A binder for this site on the DUF424 family protein from Methanomicrobium has to handle mixed chemistry. Greasy and aromatic side chains lie among charged and polar groups, and covering the former pays off only if the latter still find partners once water is pushed aside.

The target sequence is: MYLKIYRIDGIEKIVAACDQELINKTISEGDIEITVSDKFYGTDIATEDELIGALNRVNNANLVGKRVISIASKCGAISEENCLYINGIPHIQIL

We start from a nanobody of 113 residues: QVQLVESGGGLVQPGRSLRLSCAASGYEAIVGPLAWYRQAPGKQRELVASITYDGLKNYADSVKGRFTISRDNGKNTVYLQMNSLKPEDTAVYYCNVLGTDYWGQGTQVTVSS

Computed backbone of the complex, before any changes:
């Protein structure tokens, strides 16, 4: 999976993570469209433990994909029922 | 350094349109989700609309169908197109990096006869 942590004034503030196969794809259903840009999610491969660690340190996260969402759900960062599903692909913004 | 600068506010008659802009600077801030909030006199600040870097939009129920948020990642600018304005839309509108304490100075929108 791809994982990027954004720092604002030297402090980790935003986590972006996506399933690896989704990178640079556009996902759409009806009037909803997202683009899983490598400019946002980065190109750095991360482990499950690295994602869990990032979600424990940072509350603001943007997560897309079944694998990333499953990991975040199992570690208690989210509930899968609160995700928006776009053509069967889960997406959630945590604030 | 994170900076958010709103513009485009003004005094308009009901039923008219305005377009707000928020120019973002500071690389770490401009890739995050951006939001418009508003605060009317004597009321709490409320979320109006948000947009993620990847283009997922959310709106408050009170503005759905009338307001449109958009984002130009090439210009690091987020927009709020406000159509069919009502007196109830009168407020100071703030740009925010969603989930953070980074705010612009605000721009006044007044809808009055």
């Amino acid at each position: 999976m791809y994982l990027k942590i954004y720092r604002i004034d030297g402090i980790e503030k935003i986590v972006a993570a996506c399933d690896q196969e989704l990178i640079n794809k556009t996902i759409s259903e009806g009037d909803i469209e997202i683009t899983v840009s490598d400019k946002f999610y980065g190109t750095d491969i991360a482990t499950e433990d690295e994602l869990i660690g990032a979600l424990n340190r940072v509350n603001n996260a943007n997560l897309v994909g079944k694998r990333v969402i499953s990991i975040a759900s199992k570690c208690g960062a989210i509930s899968e029922e609160n995700c928006l599903y776009i053509n069967g692909i889960p997406h959630i913004q945590i604030l | 350094q994170v900076q958010l600068v709103e513009s485009g506010g003004g005094l308009v008659q009901p039923g008219r349109s305005l377009r707000l802009s928020c120019a973002a600077s500071g690389y770490e801030a401009i890739v995050g989700p951006l939001a418009w909030y508003r605060q009317a006199p004597g009321k709490q600040r409320e979320l109006v609309a948000s947009i993620t870097y990847d283009g997922l939009k959310n709106y408050a129920d009170s503005v759905k169908g009338r307001f449109t948020i958009s984002r130009d990642n090439g210009k690091n600018t987020v927009y709020l197109q406000m159509n069919s304005l009502k007196p109830e839309d009168t407020a100071v509108y703030y740009c925010n990096v969603l989930g953070t304490d980074y705010w612009g100075q605000g721009t006044q929108v007044t809808v009055s006869s």

All structures here, and all verdicts on binding, are computed rather than measured. Numbering runs sequentially along each chain, without an antibody scheme. Each trial mutates the template, meaning the best design so far, and is compared with it.

The first trial, Val31Tyr/Leu56His in the binding loops CDR1 and CDR2, is worth a look because it is predicted to impair binding. In the template, binder Val31 rests on target Tyr6, and binder Leu56 lies against target Ile34, Leu84 and His91. The variant cannot be placed reliably. A bulky ring at 31 or a polar one at 56 could be responsible.

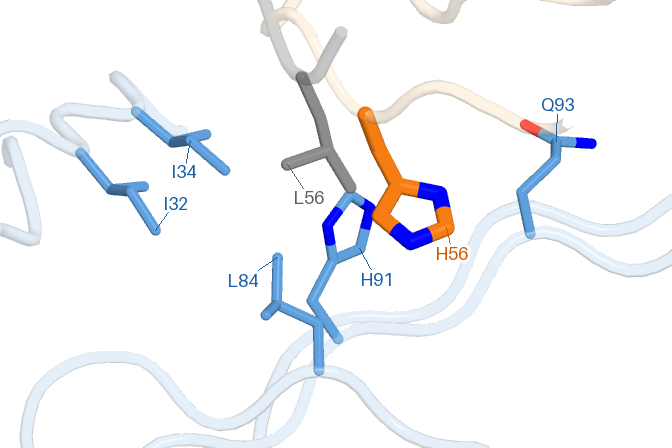
Leu56His near target Ile34, Leu84 and His91, with the old side chain gray, the new one orange and target residues blue. Only one of the repeated predictions is pictured each time, with dashes for its possible hydrogen bonds; some don't hold up in repeat predictions, and the text doesn't count them.

The predicted outcome for Tyr53Arg/Leu56Ile, both in CDR2, is a large loss. Binder Tyr53 normally meets target Ser37, Lys39 and Phe40. With no dependable model of the variant, we can only infer that arginine may repel that lysine, or that isoleucine branches too early to fit where leucine does.

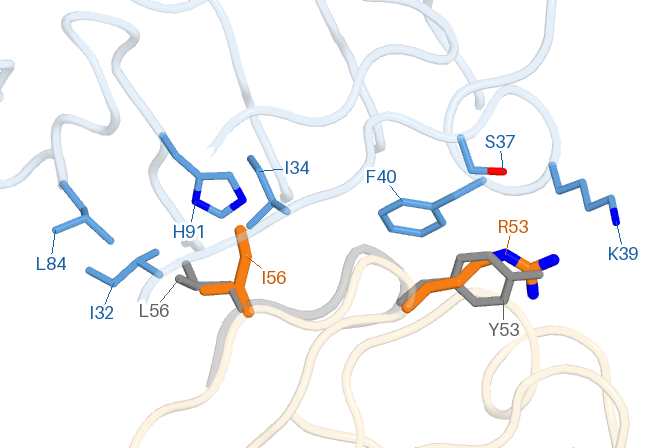
Tyr53Arg/Leu56Ile laid onto the template's pose, near target Ile34, Lys39, Phe40 and Leu84.

A single CDR2 mutation, Asp54Tyr, greatly weakens predicted binding. Binder Asp54 sits against a target strand at Ile34 and Thr35, pairs backbone to backbone with the threonine, and hydrogen-bonds to target Tyr41. No convincing complex emerges with tyrosine, whose ring is probably too large for this arrangement.

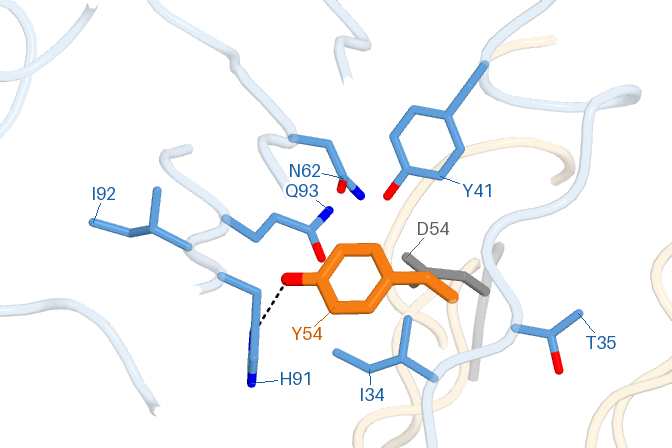
Asp54Tyr beside target Ile34, Thr35 and Tyr41.

In the Tyr53His variant, modelled binding is stronger than in the template. The smaller ring keeps target Phe40 while letting go of Ser37 and Lys39. Elsewhere, binder Val31 reaches target Phe40, binder Thr52 meets target Gln93, and binder Asp54 trades its packing against target Thr35 for a hydrogen bond to Asn62. Histidine may allow the loops to settle more comfortably. Tyr53His joins the template.

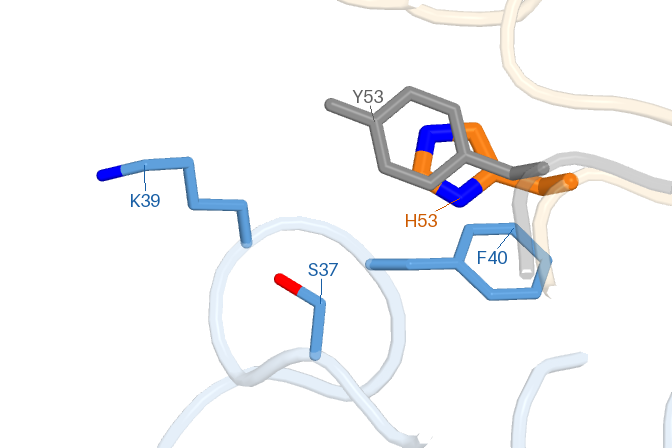
Tyr53His with target Ser37, Lys39 and Phe40.

Asp54Tyr merits a second look on this new template, where it is predicted to impair binding severely. Here the aspartate hydrogen-bonds to target Tyr41, Asn62 and His91, as well as the Thr35 backbone. Tyrosine again yields no trustworthy structure, which suggests that a smaller neighbour at 53 does not make room for it.

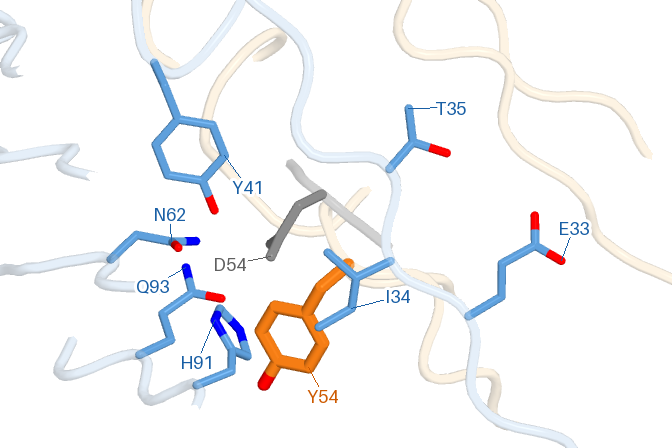
Asp54Tyr among target Thr35, Tyr41, Asn62 and His91.

For Asp54Val/Gly99Thr, the computed result against the template is a heavy loss. Valine has no side-chain atoms able to replace the aspartate's hydrogen bonds, while threonine adds bulk in the CDR3 loop, where binder Gly99 only grazes target Leu95. Either could matter, and the variant's placement is uncertain.

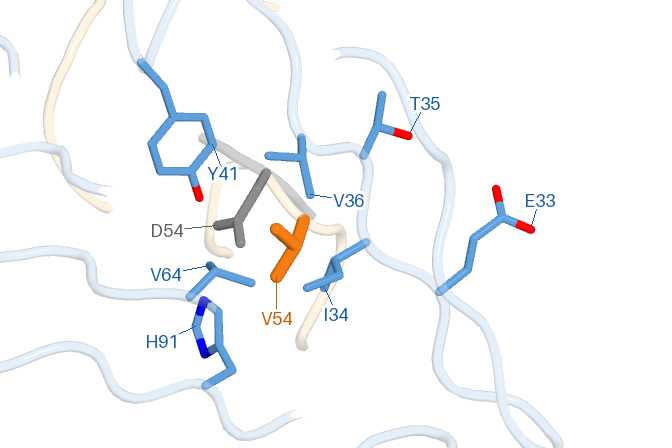
Asp54Val laid onto the template's pose, near target Ile34, Thr35 and Tyr41.

The CDR2 pair Thr52Leu/Asp54Asn strengthens predicted binding. Binder Leu52 leans on target Gln93, as threonine did. Binder Asn54 keeps the contact with target Ile34, the Thr35 backbone pairing and the Tyr41 hydrogen bond, but drops the links to Asn62 and His91. Binder Pro33 eases off target Gln93. Leucine offers more nonpolar surface, and a neutral amide should be cheaper to bury than a charge, though this trial cannot divide the credit. Both mutations are carried forward.

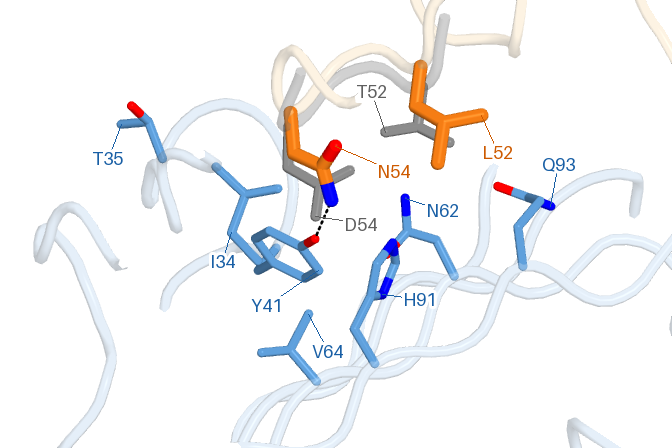
Thr52Leu/Asp54Asn with target Ile34, Thr35, Tyr41 and Gln93.

In the Asn54Tyr/Gly55Pro variant, binding is expected to be far weaker than in the template. No reliable pose is available to explain it. Tyrosine may disrupt the asparagine's bonds to target Thr35 and Tyr41, and proline may distort the loop at binder Gly55, which lightly brushes target Glu33.

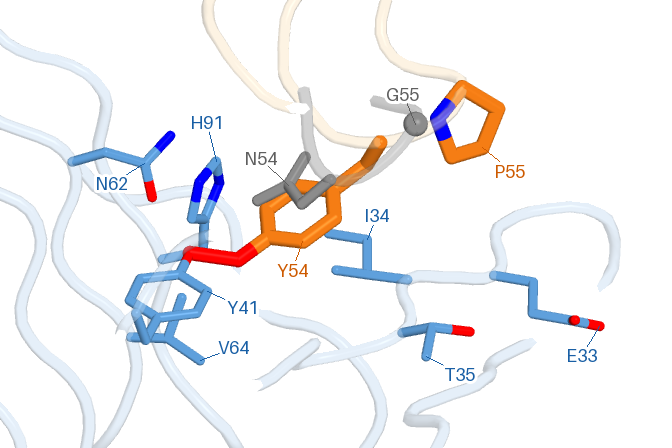
Asn54Tyr/Gly55Pro near target Glu33, Thr35 and Tyr41.

Leu52Asn/Leu98Ile, spanning CDR2 and CDR3, deserves attention because it lowers predicted binding. Binder position 52 exchanges packing against target Gln93 for a hydrogen bond to His91, while position 98 stays on target Leu95. Binder Pro33 even gains contact with target Gln93 and Leu95. Perhaps the polar bond does not repay the lost leucine surface, although the isoleucine could also be at fault.

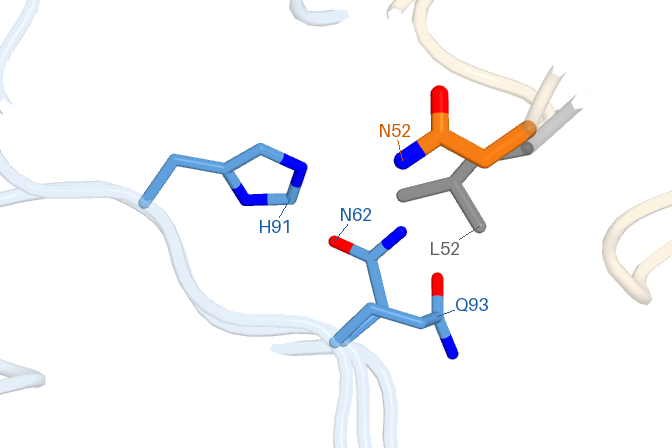
Leu52Asn with target Asn62, His91 and Gln93.

The modelled outcome for Pro33Ile in CDR1, set against the template, is a loss. Proline skims target Asn60, Gln93 and Leu95, and isoleucine skims only the first two. CDR3 actually gains contacts, so the interface offers no clear explanation. Proline's rigid ring may help hold the loop's shape.

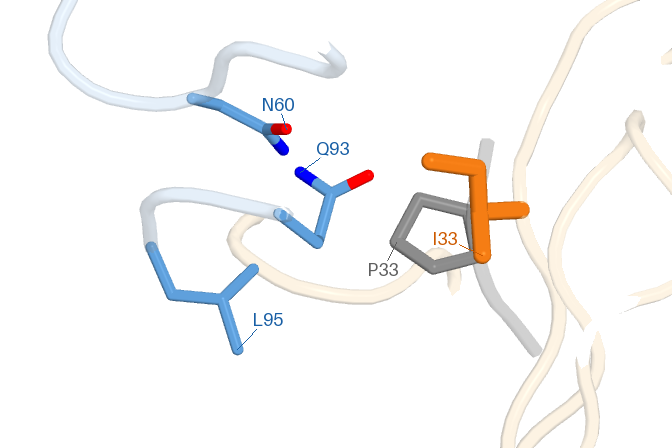
Pro33Ile near target Asn60, Gln93 and Leu95.

Also in CDR1, Val31Glu weakens computed binding. Valine touches the rings of both target Tyr6 and Phe40, whereas glutamate keeps only Tyr6. A charged group probably suits this aromatic patch poorly, and new contacts from the binder's N-terminus do not make up the difference.

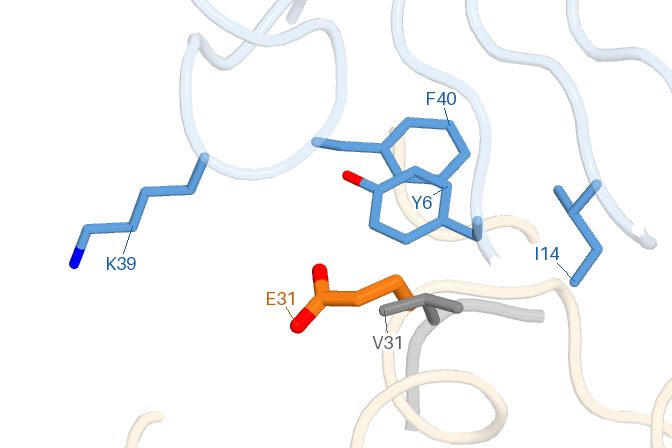
Val31Glu beside target Tyr6 and Phe40.

With Asn54Glu, predicted binding is much weaker than in the template. Glutamate still touches target Ile34 and forms hydrogen bonds to Asn62 and His91, but the Thr35 backbone pairing and the Tyr41 bond disappear. Aspartate carries the same charge and can keep both, so the extra length is the likelier problem.

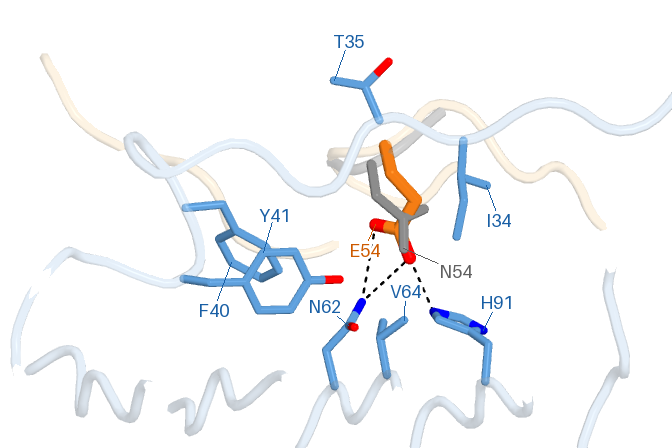
Asn54Glu among target Thr35, Tyr41, Asn62 and His91.

Asn54Asp/Leu56Met is worth examining because it sharply impairs modelled binding. The restored aspartate keeps the backbone pairing with target Thr35, but bonds to Asn62 and His91 in place of Tyr41. Methionine retains target Ile34 and Leu84 and extends to Ile32. The added contacts may fail to cover the cost of burying a charge or ordering a flexible side chain.

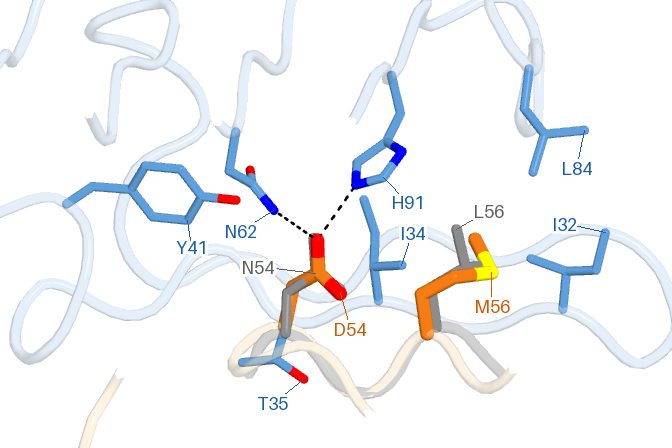
Asn54Asp/Leu56Met with target Ile32, Ile34, Tyr41 and Leu84.

For Leu52Gly, the predicted result relative to the template is a loss. Removing the side chain removes the packing against target Gln93 and leaves this position without a lasting contact. That supports a role for the leucine itself, though glycine may also loosen CDR2.

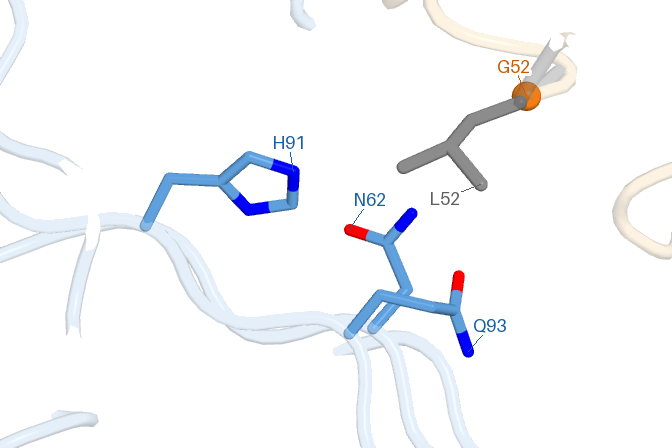
Leu52Gly near target Asn62, His91 and Gln93.

A conservative pair in CDR1 and CDR3, Ile30Leu/Val97Ile, strengthens predicted binding. Neither original residue holds onto the target, and afterwards only binder Ile97 brushes target Ile8. The larger shifts are elsewhere: binder Val2 settles on target Ile8 and makes a backbone hydrogen bond to Asp9, binder Glu28 meets target Arg7, and binder Tyr27 leaves target Ile8. The benefit seems indirect, perhaps through repacking of the loops, and cannot be assigned to either mutation. Both enter the template.

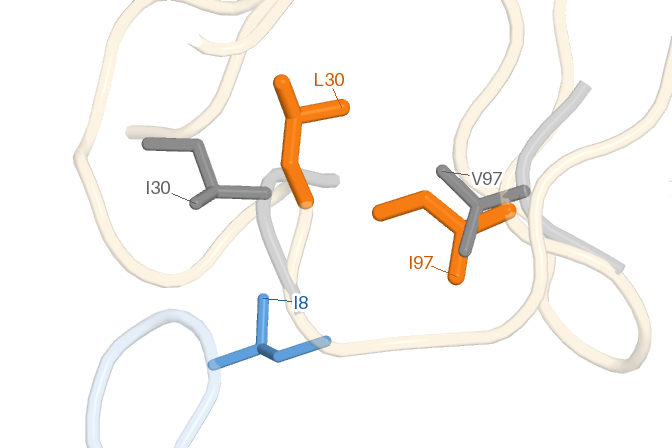
Ile30Leu/Val97Ile with target Ile8.

In the Glu28Ile variant, computed binding is far weaker than in the template. This CDR1 residue leaves target Arg7 for Ile8 and Ile14. Meanwhile, binder Val2 loses its bond to target Asp9, and binder Pro33 comes away from target Asn60 and Gln93. Glutamate plausibly complements the arginine's charge, while isoleucine may draw the loop toward greasier neighbours.

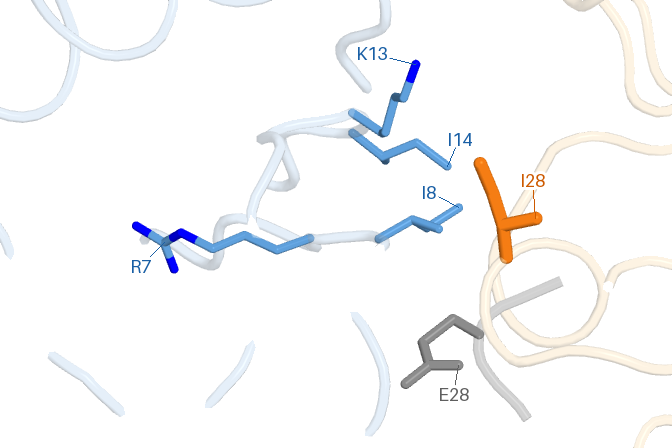
Glu28Ile near target Arg7, Ile8 and Ile14.

Asn54Tyr, now on its own, repays a look because it is predicted to impair binding greatly. The ring lies against target Ile34 and His91 and hydrogen-bonds to the histidine, but gives up both Tyr41 and the Thr35 backbone. This fits the idea that bulk here holds CDR2 away from the target strand.

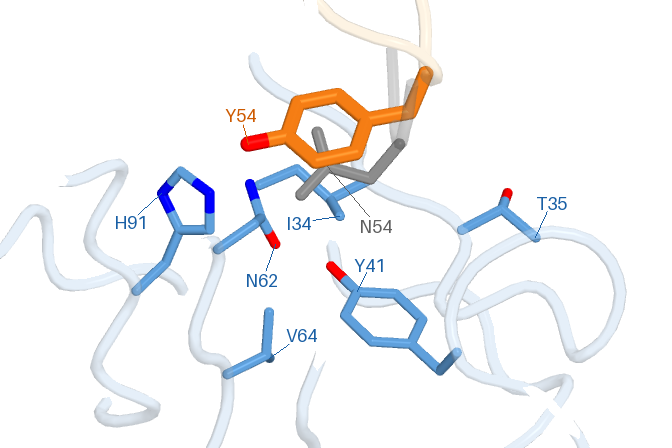
Asn54Tyr among target Ile34, Thr35, Tyr41 and His91.

The expected outcome for Gly32Ala/Asn54His, compared with the template, is a large loss. In CDR1, alanine loses glycine's faint contact with target Ile14. Histidine behaves like tyrosine, engaging target Ile34 and His91 while abandoning Thr35 and Tyr41. The resemblance points to position 54, although the alanine may contribute.

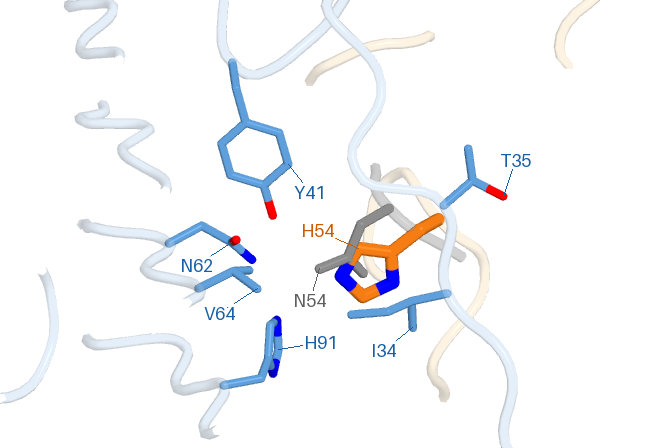
Asn54His among target Ile34, Thr35, Tyr41 and His91.

The best design overall carries Ile30Leu/Thr52Leu/Tyr53His/Asp54Asn/Val97Ile. It is predicted to bind far better than the starting nanobody, and its interface is modelled with confidence.

Its sequence is: QVQLVESGGGLVQPGRSLRLSCAASGYEALVGPLAWYRQAPGKQRELVASILHNGLKNYADSVKGRFTISRDNGKNTVYLQMNSLKPEDTAVYYCNILGTDYWGQGTQVTVSS

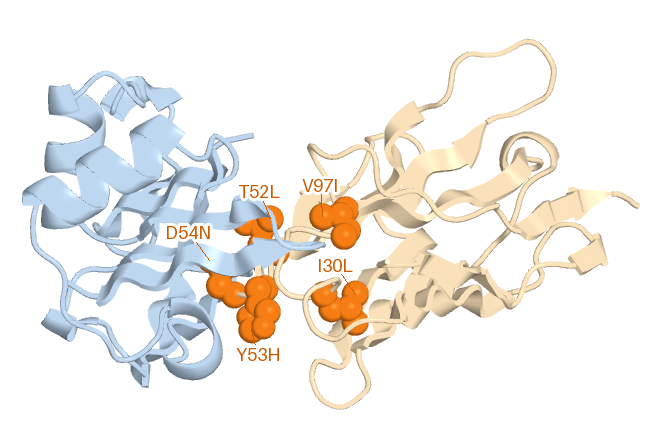
The whole final complex, with the target pale blue, the binder pale orange and side chains that differ from the start as orange spheres.

Above all, the predictions favor a short polar residue at binder position 54 that pairs with the backbone of target Thr35 and hydrogen-bonds to Tyr41. Asparagine fills this role in the best design. Around it, they favor binder Leu52 against target Gln93, the compact ring of binder His53 on target Phe40, and binder Leu56 on target Ile34 and Leu84, although position 56 was never changed alone.

In CDR1, the models prefer a small nonpolar Val31 against target Tyr6 and Phe40, an acidic Glu28 beside target Arg7, and a rigid proline at 33. Binder Leu30 and Ile97 appear to help as a pair from behind the interface. Binder Val2 and Tyr102 cover target Ile8 and Asp9, and binder Leu98 meets target Asn60 and Leu95.

The predictions argue against long or aromatic side chains at 54, a negative charge at 31, a greasy replacement at 28 and removal of the side chain at 52. At this site, extra contacts are a poor trade when they cost the backbone pairing with the target strand.